Researcher: Which surface does the binder cover on our target, proteasome assembly chaperone 3 from Debaryomycetaceae?

The target sequence: MTHLIEEININGIDYTIVITFNSKAHSKAPMSIYINQQGNQEMGDYIYTISSYSTYLNNSTNNDQIKSLNQLLVKKFNVPIFLNISGDIGTTSNVELFRSIVDLVEHSKSN

The starting minibinder: MSELRELSSAKKSLKENFGTNITSVIRVLTKSNSSSVSNVPDAVVSKISKKLGDISPELRKEVRDSLEEHVDVQRELLEELKS

Modelled complex:
């Protein structure tokens, strides 16, 4: 398994992003994505998405934005994805988060 | 080189913020405090599958497989945070 750990600043807010995935071609292993607003220690929202189905494993904000983001990620990566967000992403767009995650994964790949 | 400094900072942030959260997720999914249990009980799979919706039996097997693999991966990440 590959673990990517990056610190990013989006619109003045500092986040730590942890992405775990299998880099082998055609892997069906699920992806795990942690997004943590630095300084936040609560679990936050934890969502599981497989195919077009989503459910929360932990729900602290009931944020449909997070569900929409994870569905886009599953369509992109074609594996089940566990997404945990600890903190507030309210002003950060799904487009910005999606691109950051995809860019991190794609820059890490060896072909 | 700069990768050692940056990686160490990220590990420290992870230890401070979510090591306990990873442990809690593992316990919820396995219903076990054991550090070596990775199977997800039928009751947990059923609860998650019901919340997902009307999923096929084939998809339910994929749900179990993804949950159990996720537990294994979270244990690996937790061990890396401790080192």

Modeller: Its three helices lie across strands and adjoining loops rich in aromatic and aliphatic side chains. All structures and binding effects here are computed, and none is measured. Each candidate is built on and compared with the baseline, the best design so far.

Researcher: What does F18H/L67F do?

Modeller: Computed binding goes down. In helix 1, Phe18 rests on target Val18 and Tyr34, whereas the more polar histidine finds no lasting partner. In helix 3, Phe67 keeps leucine's contact with target Phe82 and adds target Tyr48 and Leu57, but binder Ile48 loses those same partners as the pose shifts. Either replacement could be responsible.

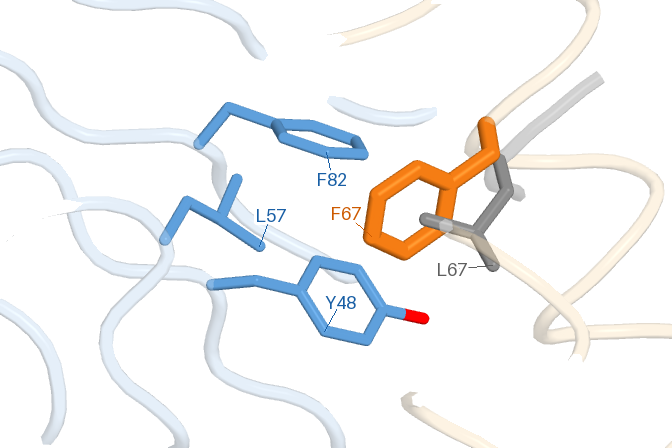
L67F beside target Tyr48, Leu57 and Phe82, with the old side chain gray, the new orange and target residues blue. These views use one predicted model apiece and draw its polar contacts as dashes; the text goes by what most predictions agree on, which may be fewer bonds.

Researcher: And V63N/H70F, both in helix 3?

Modeller: Predicted binding holds steady, so the baseline stays. Position 63 trades packing against target Tyr48 and Ile50 for a hydrogen bond to that tyrosine. Phe70 gives up histidine's hydrogen bond to target Tyr46 but packs against it, Ser32 and Phe82. These exchanges may offset each other.

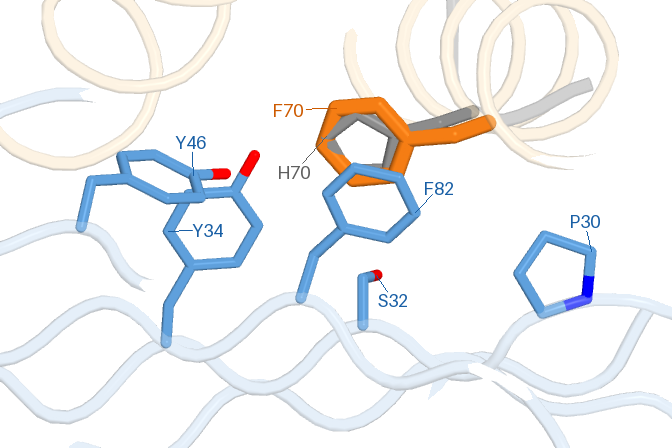
H70F among target Pro30, Ser32, Tyr34, Tyr46 and Phe82.

Researcher: How about G19V/S24W in helix 1?

Modeller: The pair is predicted to improve binding and becomes the baseline. Ser24 only grazes target Met43, while tryptophan's broad ring spreads over target Met43, Tyr46, Leu57 and Asn58, plausibly burying more nonpolar surface. Position 19 has no persistent contact either way, though replacing flexible glycine could steady the helix. Elsewhere, binder Lys11 gains a salt bridge to target Glu7.

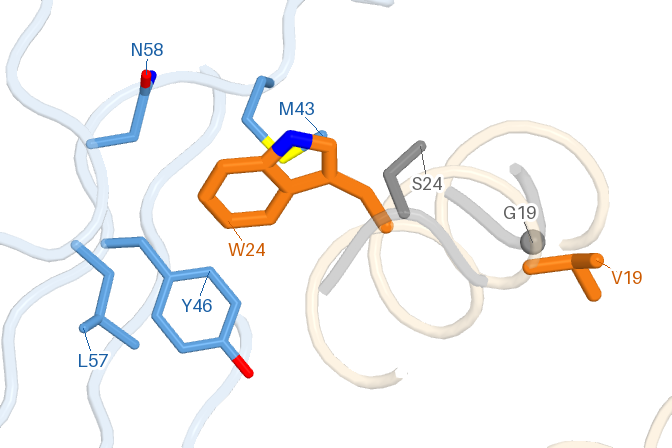
S24W and G19V, with target Met43, Tyr46, Leu57 and Asn58.

Researcher: What happens with L7N/L67I?

Modeller: It is less likely to bind, by the model. Leu7 in helix 1 touches target Ile5, but polar asparagine does not, and the Lys11 salt bridge disappears. Ile67 still meets target Phe82, so helix 1 is the likelier source of the cost.

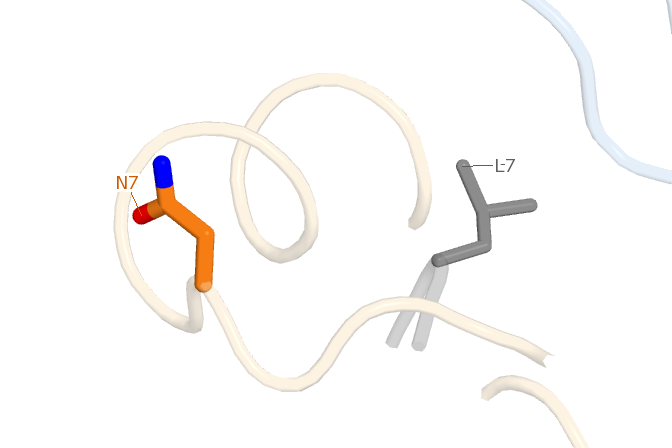
L7N, with no target residue near enough to draw.

Researcher: And K11L/H70W?

Modeller: That is a large predicted loss. Leu11 exchanges the salt bridge for packing on target Ile5. Trp70 keeps target Phe82 and adds Pro30, but its hydrogen bond moves from target Tyr46 to Ser32. Binder Asn21 also loses hydrogen bonds to target Ser86 and the Met43 backbone, so the bulkier ring may disturb the wider fit.

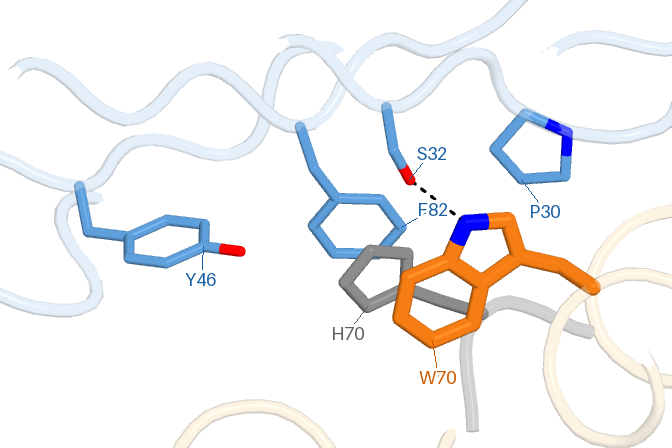
H70W with target Pro30, Ser32, Tyr46 and Phe82.

Researcher: What about K51I/S66K?

Modeller: Computed binding falls sharply, and the model cannot place the binder reliably. In the baseline, Lys51 of helix 2 hydrogen-bonds to the backbone of target Tyr56, which isoleucine's side chain cannot do. Ser66 of helix 3 nestles among target Pro30, Tyr48 and Pro80, hydrogen-bonding to the tyrosine. Lysine may be too long for that space.

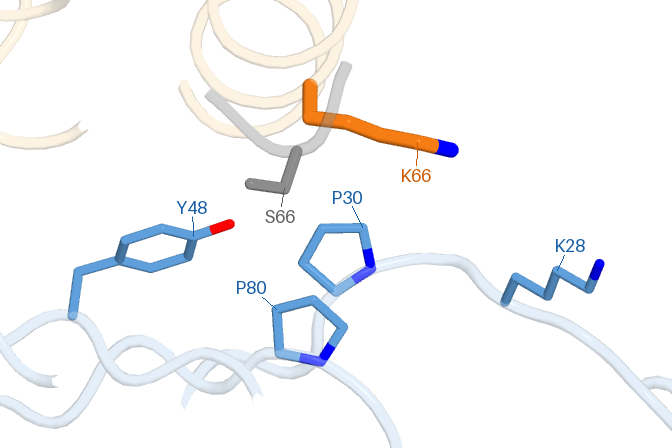
S66K near target Lys28, Pro30, Tyr48 and Pro80.

Researcher: How does L52H/E62R fare?

Modeller: It is predicted to destabilize the complex severely. Leu52 in helix 2 sits against target Tyr48, Ile50, Tyr53, Ser54 and Thr55. Histidine retains only Tyr53 and the binder moves, suggesting this patch prefers a nonpolar side chain. In helix 3, Arg62 packs on target Ile50, which glutamate merely brushes.

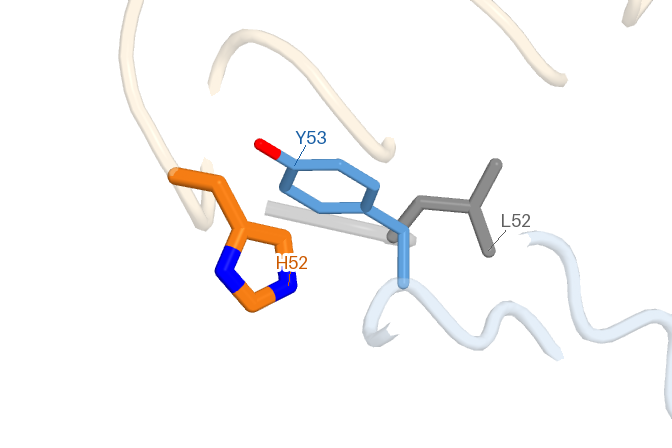
L52H beside target Tyr53.

Researcher: And I48L/S66I?

Modeller: The complex is far less likely to form, by the model, and no trustworthy pose emerges. Leucine reshapes a helix 2 side chain that lies on target Tyr48 and Leu57. Isoleucine at 66 removes the hydroxyl and adds bulk, so crowding is again plausible, though unproven.

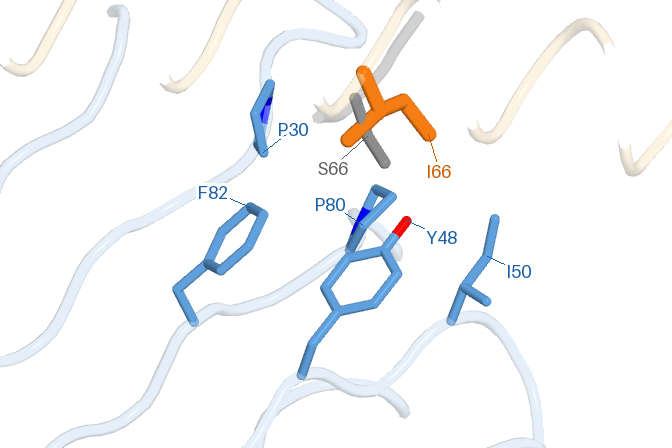
S66I among target Pro30, Tyr48, Ile50, Pro80 and Phe82.

Researcher: What comes of L4N/L52N?

Modeller: Computed binding drops steeply. Asn4 in helix 1 loses leucine's packing on target His3. Asn52, like histidine, keeps only target Tyr53 in a shifted pose. Asparagine is close to leucine in size, so polarity looks like the problem.

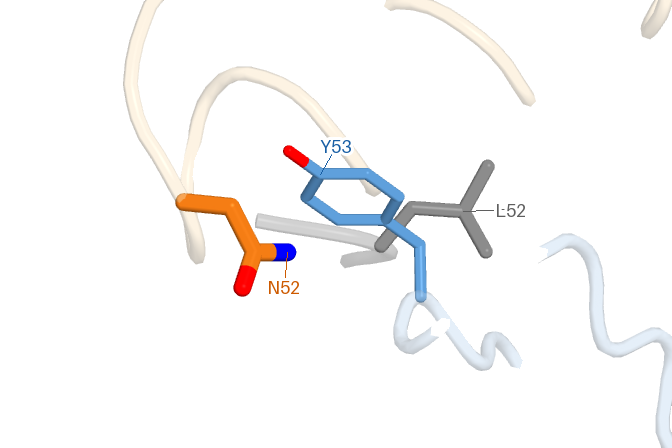
L52N beside target Tyr53.

Researcher: And S66P/L67I?

Modeller: It is predicted to impair binding badly, leaving the binder's placement uncertain. Proline cannot make serine's hydrogen bond to target Tyr48 and tends to break helices. Ile67 appeared earlier with a smaller predicted loss and a defined pose, which points toward Pro66.

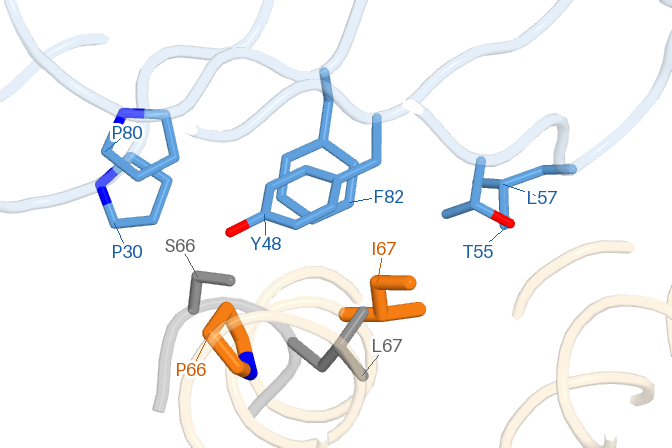
S66P and L67I with target Pro30, Tyr48, Thr55, Leu57, Pro80 and Phe82.

Researcher: What about L4I/L59I?

Modeller: Computed binding barely moves, and the baseline is kept. Ile59 in helix 3 preserves leucine's nonpolar packing on target Ile50 and Tyr53. Ile4 lets go of target His3 and the Lys11 salt bridge vanishes, so neither contact seems essential.

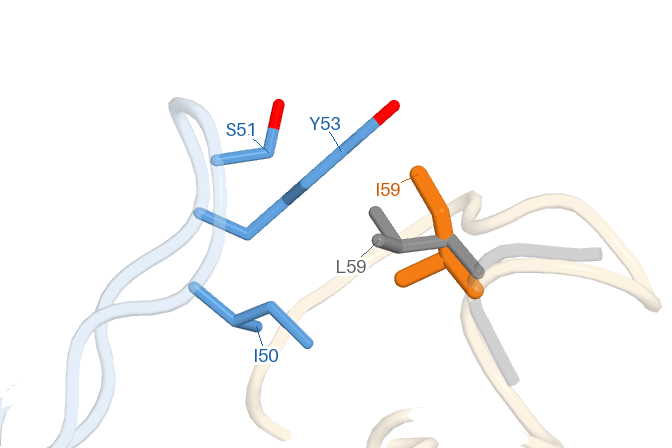
L59I with target Ile50, Ser51 and Tyr53.

Researcher: How does L14Y/E69I turn out?

Modeller: A predicted gain, making this the new baseline. In helix 1, Leu14 touches target Thr16, Tyr34 and Asn36, while tyrosine keeps only Thr16. Nearby, binder Asn17 gains a hydrogen bond to target Asn36 and loses one to Tyr34, and the backbone of binder Ser13 bonds to target Gln41. In helix 3, Ile69 meets target Pro30 as glutamate does, perhaps suiting that nonpolar ring better. The contacts do not settle which replacement helps.

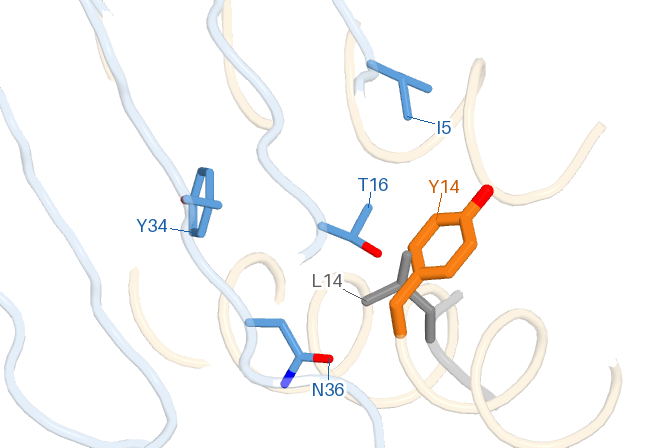
L14Y with target Ile5, Thr16, Tyr34 and Asn36.

Researcher: And F18Q/L52H?

Modeller: Computed binding goes down heavily, and the pose changes. Phe18 spans target Thr16, Val18, Tyr34 and Asn36, but polar glutamine holds only Tyr34. His52 again retains just target Tyr53, so both positions lose packing.

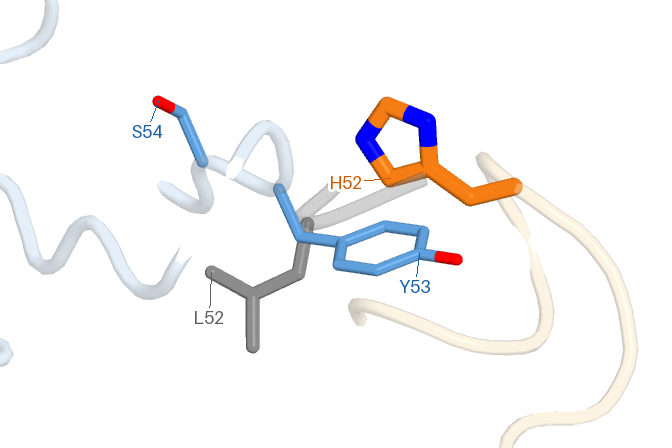
L52H with target Tyr53 and Ser54.

Researcher: What about S2I/L52H?

Modeller: The model makes binding much less likely. Ser2, at the start of helix 1, has no regular partner, and isoleucine scarcely reaches target His3. His52 once more keeps only target Tyr53 as the binder shifts, making it the likelier cause.

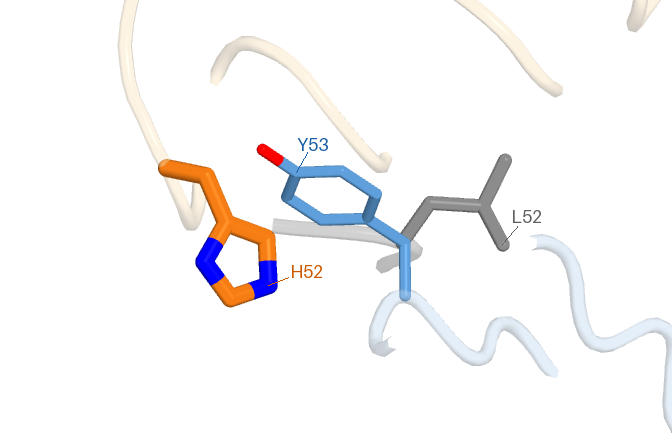
L52H next to target Tyr53.

Researcher: And M1S/S2I?

Modeller: Predicted binding is essentially unchanged, so neither is adopted. Binder position 1 stays free of steady contacts, and Ile2 packs on target His3 to no evident benefit. Its tolerance here further implicates His52 in the previous candidate.

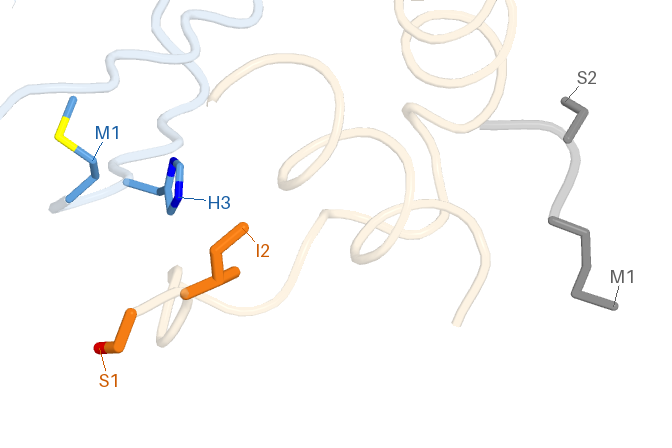
S2I and M1S with target Met1 and His3.

Researcher: What does Y14Q/H70V do?

Modeller: It is predicted to destabilize the complex greatly. Gln14 still touches target Thr16 and Val70 still touches target Phe82, but the hydrogen bond to target Tyr46 goes. The pose shifts, and binder Ser13 and Asn17 lose their bonds to target Gln41 and Asn36. Since Phe70 was tolerated without bonding to Tyr46, losing a ring at either position may matter more.

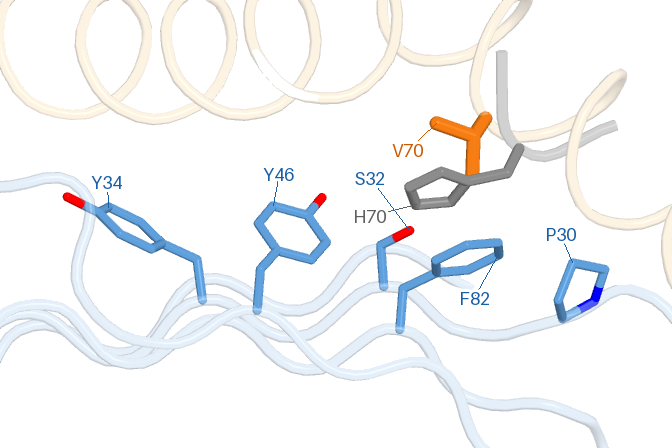
H70V among target Pro30, Ser32, Tyr34, Tyr46 and Phe82.

Researcher: And I55L/E76R?

Modeller: There is no clear predicted gain or loss, so the baseline stands. Leu55, in the loop after helix 2, covers target Tyr53 as isoleucine does. Arg76 in helix 3 drops glutamate's contact with target His3, apparently a minor one.

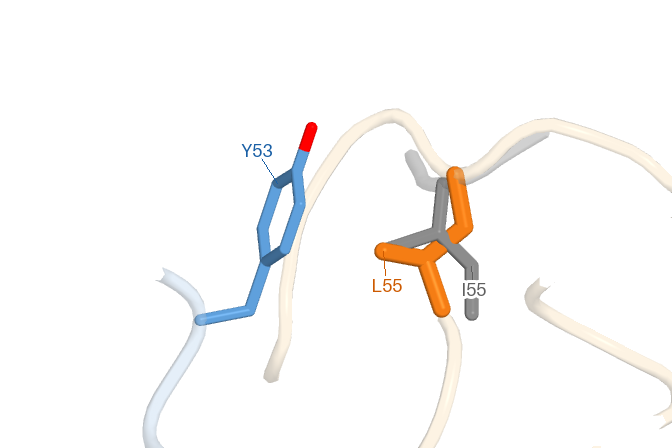
I55L beside target Tyr53.

Researcher: Which design is best overall?

Modeller: The one carrying L14Y/G19V/S24W/E69I, with a confidently modelled interface and a large predicted gain over the start.

Its sequence: MSELRELSSAKKSYKENFVTNITWVIRVLTKSNSSSVSNVPDAVVSKISKKLGDISPELRKEVRDSLEIHVDVQRELLEELKS

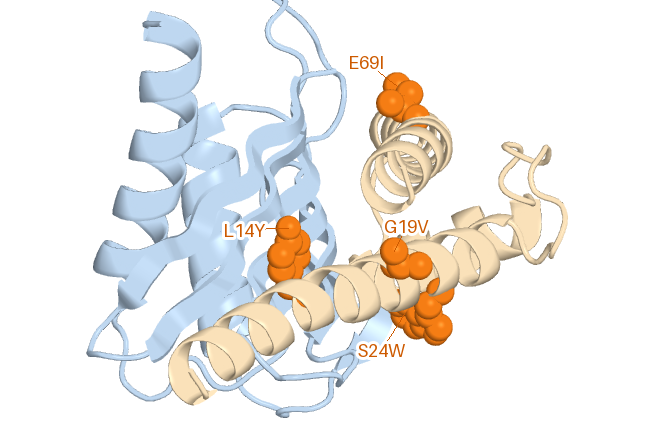
The final complex, with the target pale blue, the binder pale orange and side chains that differ from the start as orange spheres.

Researcher: What does this target want from a binder?

Modeller: The predictions favor nonpolar packing supported by hydrogen bonds. On the binder, that means leucine at 52 against the target patch around Tyr48 to Thr55, small serine at 66 bonding to target Tyr48, and phenylalanine at 18 over target Val18 and Tyr34. Tryptophan at 24, across target Met43, Tyr46 and Leu57, accompanies one predicted gain, and Tyr14 with Ile69 the other. Binder Asn17 and Asn21 supply polar contacts, position 70 accepts histidine or phenylalanine, and 55 and 59 accept leucine or isoleucine.

The predictions argue against polar side chains at 52, bulk or proline at 66 and, less firmly, polar replacements at 18 and tryptophan or valine at 70. Because replacements come in pairs, these preferences remain inferences, best supported at 52 and 66.